# Mutating a minibinder against a phage gp6-like head-tail connector protein

The target was a phage gp6-like head-tail connector protein, or possibly one domain of it, and the starting design was a helical minibinder of 68 residues.

Target sequence: MEIEESSLAEKLKAHLHFEEGMDDSLLELYIKNAEKYVKKATGKQAEYLVIMVAGIMFEYRVSEKELGEALEAMTPFFVQEAFVDEETNEQP

Starting design: SEEAEIYREAVRLAEEAAARYPNTIFGLIFRQFVDTLERVRDRGEAGLEVLEQLYPSIRRLYRLASRQ

Modelled complex:
């Protein structure tokens, strides 16, 4: 198991039906794609959203239609996360 | 109250879905729906607006999870 990446890959694996023989590098690809999606949707990189989006992208990796439906259903979380900046500031 | 009942119904559905699909990403997502509903339930009209967005999404994701 490659664990050099981040704890995101380990957290994601905990929530997936991860088949024996799958390369852990696929998880990194889904995490990177999820980071791009969440950044575009909210302006931020909220970890819990990245994990949820990456998991959805993994579950529906062979079905563009279902992937789109699932990501659309995530919209309320993106809206709520975008408003967090107005209530709490992320500090460097 | 009427508001409390509406939130309770949404939470019940999300908790049912989380219990049915506990070991996949859907379990995490449905638990996040519960946490969000509980966070906003005391916000009056603003909370009800969030509920109106969340409830259809809970139903849609539950349907998607059942097709797995």
């Amino acid at each position: 198991m490659e664990i050099e990446e981040s704890s995101l890959a380990e957290k994601l694996k905990a929530h997936l039906h991860f088949e024996e023989g799958m390369d852990d590098s696929l998880l990194e690809l889904y995490i990177k794609n999820a980071e791009k999606y969440v950044k575009k949707a909210t302006g931020k990189q909220a970890e819990y959203l990245v994990i949820m989006v990456a998991g959805i992208m993994f579950e529906y990796r062979v079905s563009e239609k279902e992937l789109g439906e699932a990501l659309e259903a995530m919209t309320p979380f993106f809206v709520q996360e975008a408003f967090v900046d107005e209530e709490t500031n992320e500090q460097p | 109250s009427e508001e409390a009942e509406i939130y309770r119904e949404a939470v019940r559905l999300a908790e049912e879905a989380a219990a049915r699909y506990p070991n996949t990403i859907f379990g995490l997502i449905f638990r996040q729906f519960v946490d969000t509903l509980e966070r906003v339930r005391d916000r009056g009209e603003a909370g009800l607006e969030v509920l109106e967005q969340l409830y259809p999404s809970i139903r849609r994701l539950y349907r998607l999870a059942s097709r797995q």

The design lay against a mostly helical face of the target. Along the binder's second helix, Ile25, Phe26, Leu28, Ile29, Gln32 and Phe33 met a largely hydrophobic surface that included target Met52, Ile56, Tyr60 and Phe77. The third helix ran along the target from Pro76 to Glu66, with binder Arg60 and Arg67 forming salt bridges to target Glu72 and Glu66, respectively.

All structures and binding effects here came from computation, not experiment. Each variant carried one mutation in the binder and was compared with its parent, the best design up to that point.

## Gln32Glu

Gln32, in the binder's second helix, packed against target Tyr48, Met52 and Phe77. Predicted binding improved under Gln32Glu, and the variant became the parent.

Glutamate kept the same neighbours, as suits a residue of nearly the same shape as glutamine. Its new charge found no salt-bridge partner on the target, so the contacts did not explain the gain.

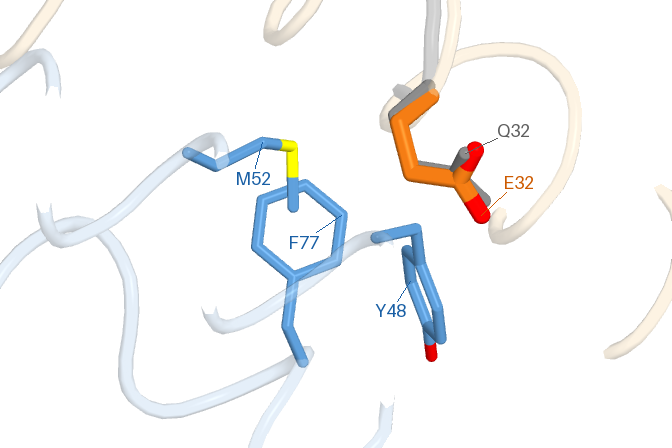
Gln32Glu beside target Tyr48, Met52 and Phe77, with the old side chain in gray, the new one in orange and target residues in blue. Throughout, dashed lines are the polar contacts of just the one model drawn; the text goes by what most predictions agree on, which may be fewer bonds.

## Arg60Trp

In this parent, Arg60 of the third helix rested against target Ala73. Arg60Trp was predicted to make a far looser binder, and arginine stayed.

The variant had no reliable bound arrangement from which to read contacts. Arginine can bend toward solvent, whereas tryptophan's rigid rings may have been too bulky to fit between the helices.

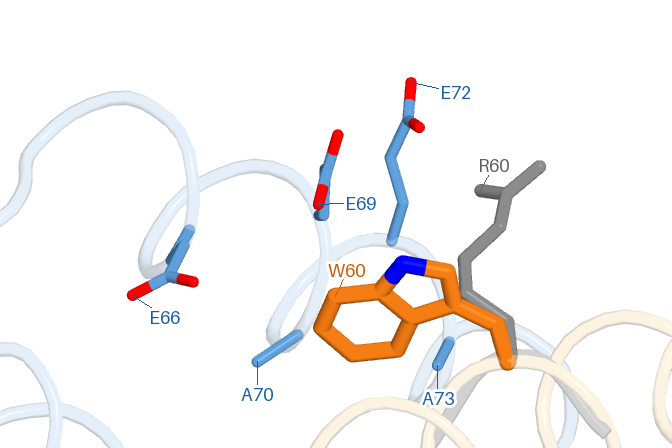
Arg60Trp laid onto the parent's pose, near target Glu66, Glu69, Ala70, Glu72 and Ala73.

## Phe33Tyr

Phe33, in the second helix, packed on target Phe77. The computed outcome of Phe33Tyr was an improvement in target engagement, and the mutation was carried forward.

Tyrosine retained the aromatic packing and added a hydrogen bond to the backbone of target Ala73, while binder Arg60 gained contact with target Glu69. The added hydroxyl probably helped by reaching a polar partner without displacing the ring.

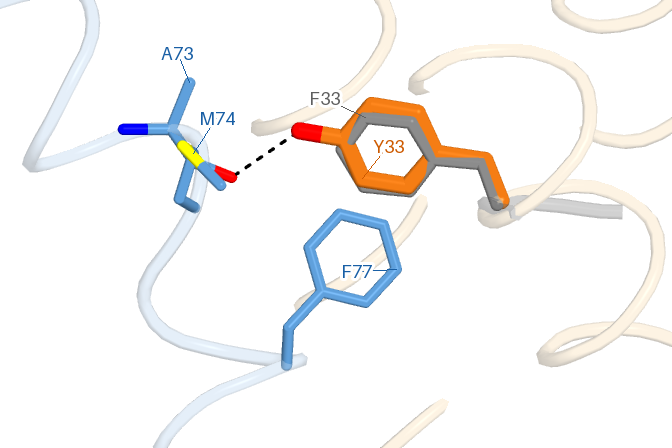
Phe33Tyr with target Ala73, Met74 and Phe77.

## Ile6Val

Ile6 sat in the first helix and had no persistent contact with the target. For Ile6Val, the prediction was essentially no difference, so the parent was retained.

Valine likewise stayed clear of the target. Removing one carbon away from the interface presumably left the binding surface undisturbed.

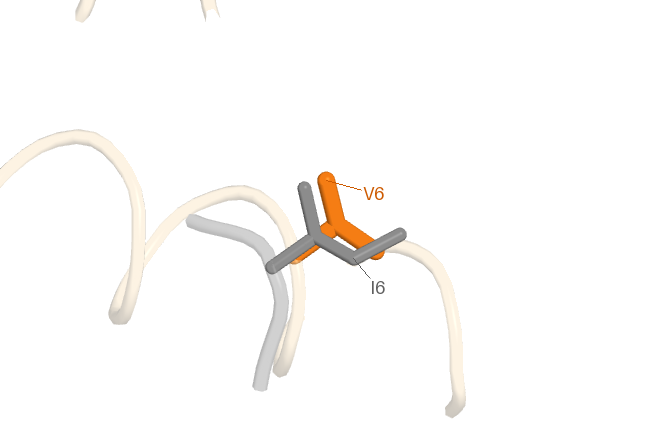
Ile6Val, with no target residue close enough to be drawn.

## Arg67Lys

Arg67, at the end of the third helix, only grazed target Glu66 in this parent. With Arg67Lys, the modelled complex held together about as before, and the mutation was not adopted.

Lysine made the same marginal contact. Both residues are long and positively charged, which probably made them interchangeable at this acidic edge.

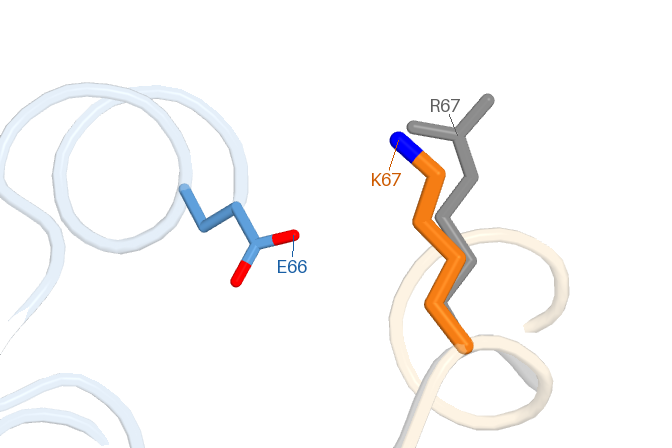
Arg67Lys beside target Glu66.

## Leu64Thr

Leu64, in the third helix, packed on target Glu66, Glu69 and Ala70, and its backbone hydrogen-bonded to target Tyr60. Predicted binding was severely impaired under Leu64Thr, which was discarded.

No dependable docking emerged. Leucine can cover both an alanine and the nonpolar stems of glutamates. Threonine is shorter, more polar and branched at the beta carbon, so it may have lost that packing and destabilized the helix as well.

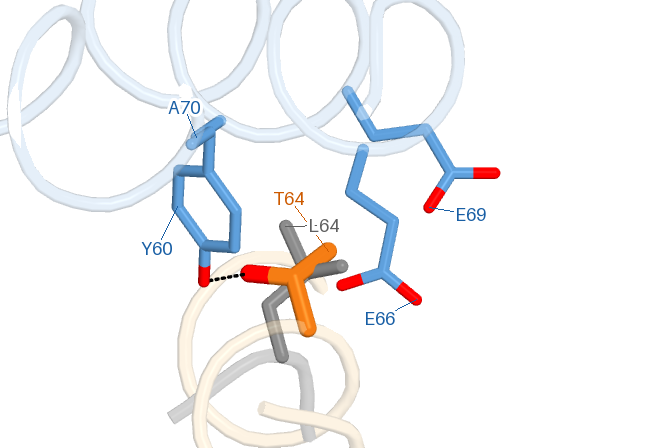
Leu64Thr with target Tyr60, Glu66, Glu69 and Ala70.

## Gln68Phe

Gln68, the binder's last residue, lay beyond the third helix against target Tyr60. Gln68Phe gave a binder expected to be looser than the parent, so glutamine remained.

Phenylalanine touched target Glu59 as well as Tyr60. Elsewhere, binder Ile29 gained target Met74, and binder Arg63 formed a salt bridge with target Glu69. These additions did not explain the loss, and they showed that more contacts need not mean a better design.

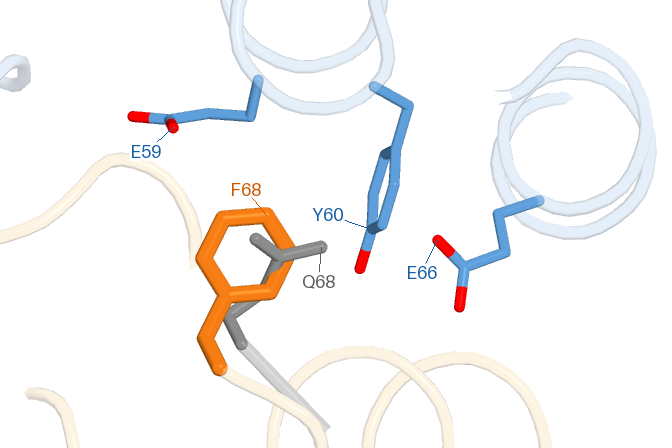
Gln68Phe near target Glu59, Tyr60 and Glu66.

## Ser57Asn

Ser57, in the third helix, packed on target Ala73 and Pro76 and hydrogen-bonded to the Ala73 backbone. The predicted outcome of Ser57Asn was a loss of engagement, and the parent stood.

Asparagine kept the packing but lost the hydrogen bond. Binder Ile29 traded target Phe77 for Met74, and binder Arg60 lost its contact with target Glu69. Serine's short side chain probably placed a donor at the right distance, while the larger amide nudged the interface out of position.

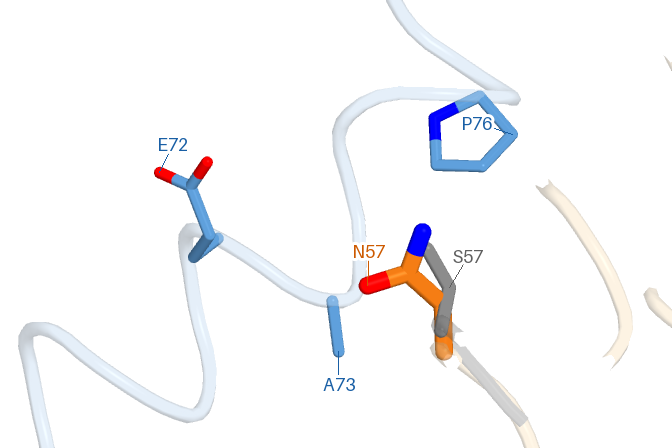
Ser57Asn with target Glu72, Ala73 and Pro76.

## Leu61Val

Leu61, one helical turn further along, packed on target Ala70. The computed verdict on Leu61Val was much worse, and leucine was kept.

The variant could not be placed on the target with confidence. Valine is hydrophobic too, but it has less reach and is less comfortable in a helix. It may have left a gap at the interface or weakened the binder's own packing.

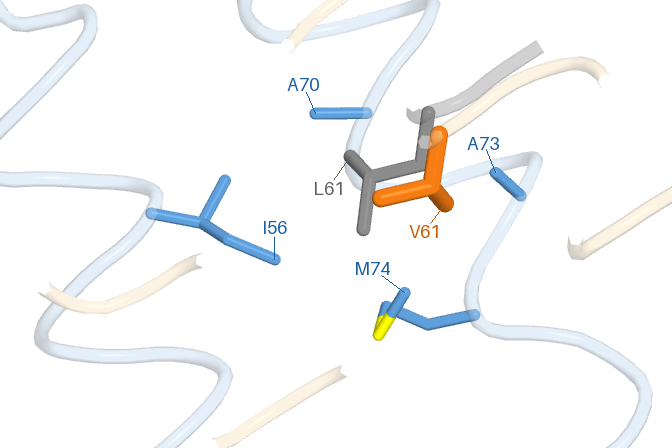
Leu61Val among target Ile56, Ala70, Ala73 and Met74.

## Arg60Ala

By now, binder Arg60 packed on target Glu69 and Ala73 and formed a salt bridge with Glu72. After Arg60Ala, the complex was predicted to remain about as stable, and the parent was unchanged.

Alanine merely brushed target Ala73, while binder Thr24 picked up contact with target His17. The salt bridge apparently contributed little net benefit, as is common for exposed ion pairs. Together with the tryptophan variant, this suggested that position 60 tolerated a small residue much better than a bulky, rigid one.

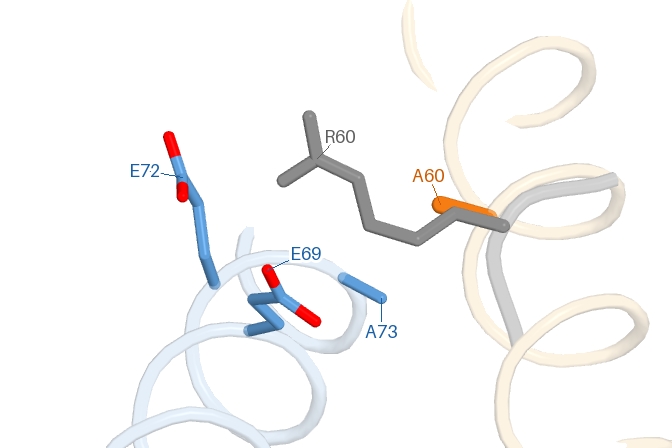
Arg60Ala beside target Glu69, Glu72 and Ala73.

## Ile25Thr

Ile25, at the start of the second helix, packed on target His15, Ile51, Met52 and Gly55 and made a backbone-to-backbone hydrogen bond with His15. Modelled binding was greatly impaired under Ile25Thr, and the variant was dropped.

Its position on the target became uncertain. Both residues are beta-branched, so size and polarity were the likelier causes. Glycine leaves a hollow on a helix surface, and threonine probably filled the one at target Gly55 poorly while bringing a hydroxyl into nonpolar surroundings.

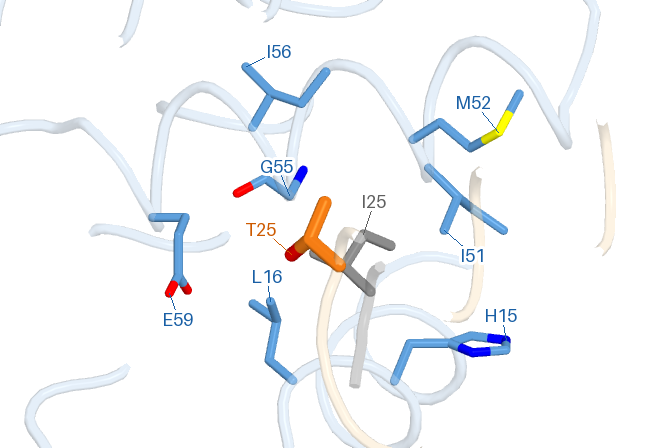
Ile25Thr with target His15, Leu16, Ile51, Met52, Gly55, Ile56 and Glu59.

## Phe26His

Phe26, in the second helix, packed on target Ile56, Glu59 and Tyr60. Phe26His was predicted to yield a tighter binder, and it joined Gln32Glu and Phe33Tyr in the parent.

Histidine gave up Ile56, kept Glu59 and Tyr60, and hydrogen-bonded to Tyr60. Binder Ile29 and Arg60 gained packing on target Met74 and Glu72, respectively. Meanwhile, binder Leu61 lost target Ala70, and the backbone of binder Leu64 lost its bond to target Tyr60. A polar ring plausibly suited the neighbouring glutamate and tyrosine better, although the wider rearrangement made the cause hard to isolate.

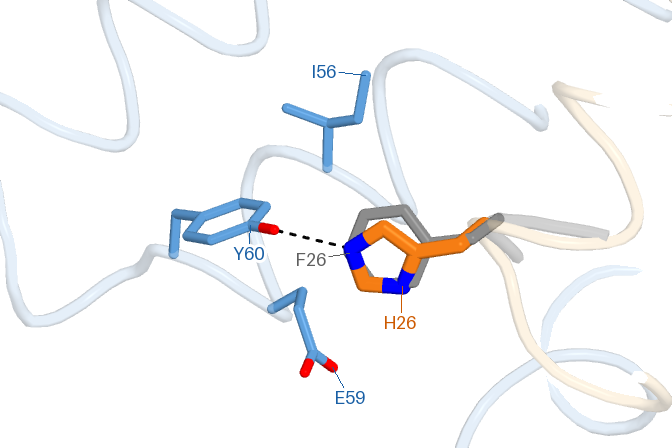
Phe26His with target Ile56, Glu59 and Tyr60.

## Glu32His

Binder Glu32 still lay against target Tyr48, Met52 and Phe77. The computed outcome of Glu32His was no real change in engagement, so glutamate stayed.

Histidine packed on the same residues. Its comparable performance suggested that a negative charge was not required here and that a polar ring could serve as well.

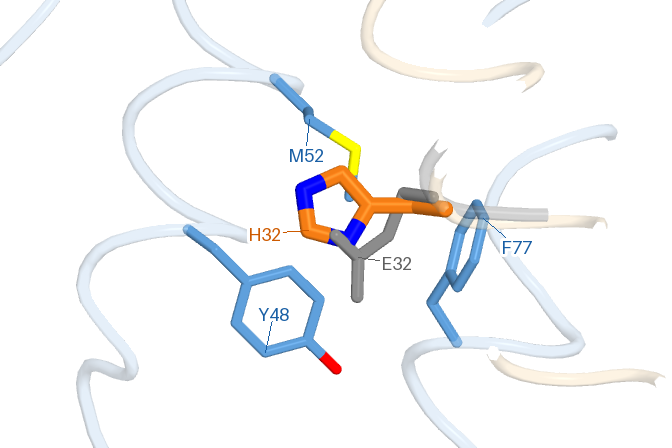
Glu32His beside target Tyr48, Met52 and Phe77.

## Glu32Ile

The next mutation put a hydrophobic residue in place of Glu32, again facing target Tyr48, Met52 and Phe77. For Glu32Ile, the prediction was far worse, and it was rejected.

Isoleucine retained those neighbours, but binder Leu28 lost target Met52 and binder Leu54 gained target Phe77. Unlike glutamine, glutamate and histidine, isoleucine is nonpolar and beta-branched. Bulk near the backbone may have shifted the packing, or the position may have needed a polar tip facing solvent.

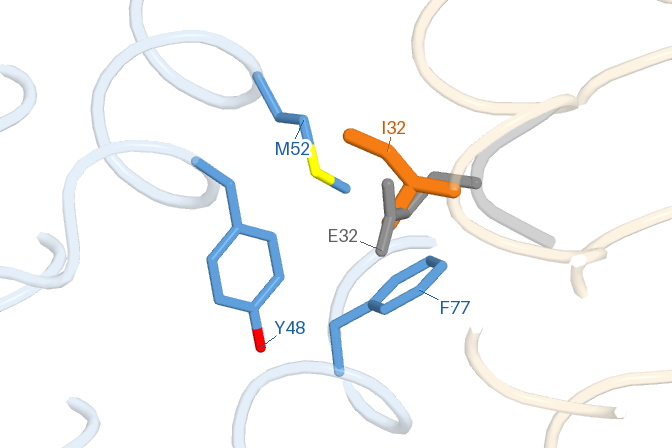
Glu32Ile beside target Tyr48, Met52 and Phe77.

## Thr24Ser

Thr24, in the loop before the second helix, lightly touched target His15 and His17. With Thr24Ser, the modelled complex stayed about as strong, and threonine was retained.

Serine made no lasting contact with the target. The glancing interactions of threonine had presumably added little.

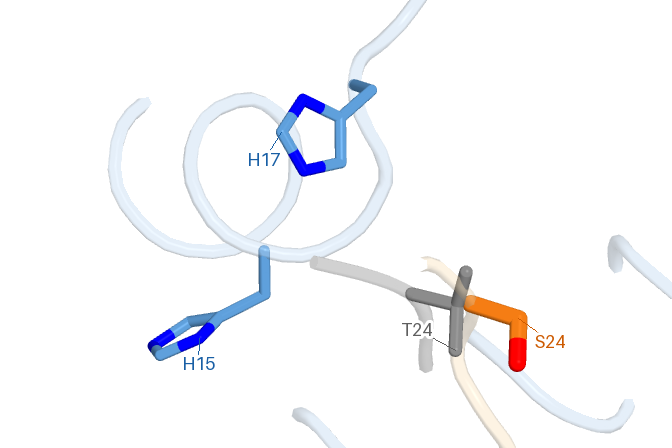
Thr24Ser near target His15 and His17.

## Ala65Tyr

Ala65, late in the third helix, was just within reach of target Tyr60. Predicted binding was impaired under Ala65Tyr, and the parent was kept.

Despite its size, tyrosine still only skimmed target Tyr60. Binder Leu61 regained target Ala70, while binder Arg60 lost target Ala73. The ring may have disturbed the seating of the helix without earning useful packing of its own.

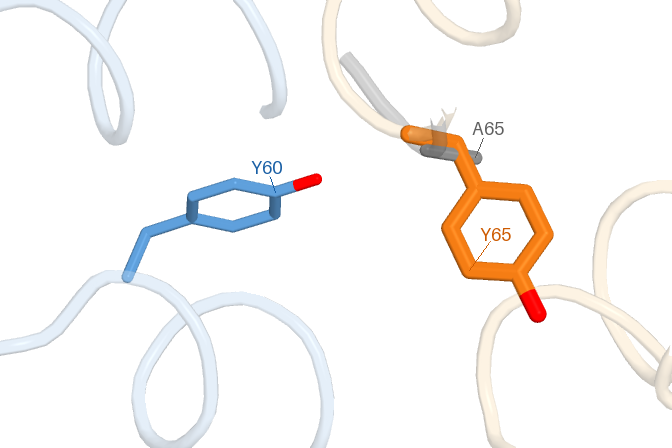
Ala65Tyr beside target Tyr60.

## The final design

The best design was Phe26His/Gln32Glu/Phe33Tyr. It was predicted to bind far better than the starting design, and its interface was modelled with confidence.

Final sequence: SEEAEIYREAVRLAEEAAARYPNTIHGLIFREYVDTLERVRDRGEAGLEVLEQLYPSIRRLYRLASRQ

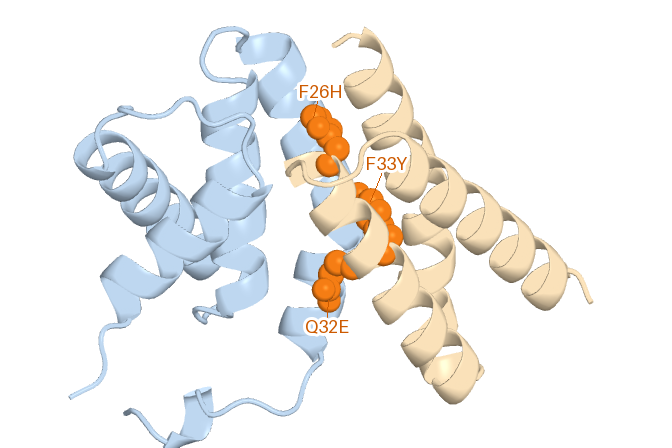
The whole final complex, with the target in pale blue, the binder in pale orange and the side chains that differ from the start as orange spheres.

## What this target wanted from a binder

The predictions favored full-sized aliphatic side chains at binder Ile25, by target Gly55, and at Leu61 and Leu64, along the helix bearing target Ala70. Smaller replacements were very costly at each, although Leu61 lacked a steady target contact in the final model and may also have supported the fold. Binder Leu28 and Ile29 covered the patch around target Met52 but were never mutated.

Around this hydrophobic centre, the predictions favored well-placed polar groups: binder His26 bonding to target Tyr60, and binder Tyr33 and the small Ser57 bonding to the backbone of target Ala73. Binder position 32 did best with glutamate or histidine. The conservative swaps at positions 6, 24 and 67 mattered little, as did removing the salt bridge at 60.

The changes to avoid, by these predictions, were shrinking the aliphatic residues at 25, 61 and 64, placing isoleucine at 32 or asparagine at 57, and adding large aromatic rings at 60, 65 or 68.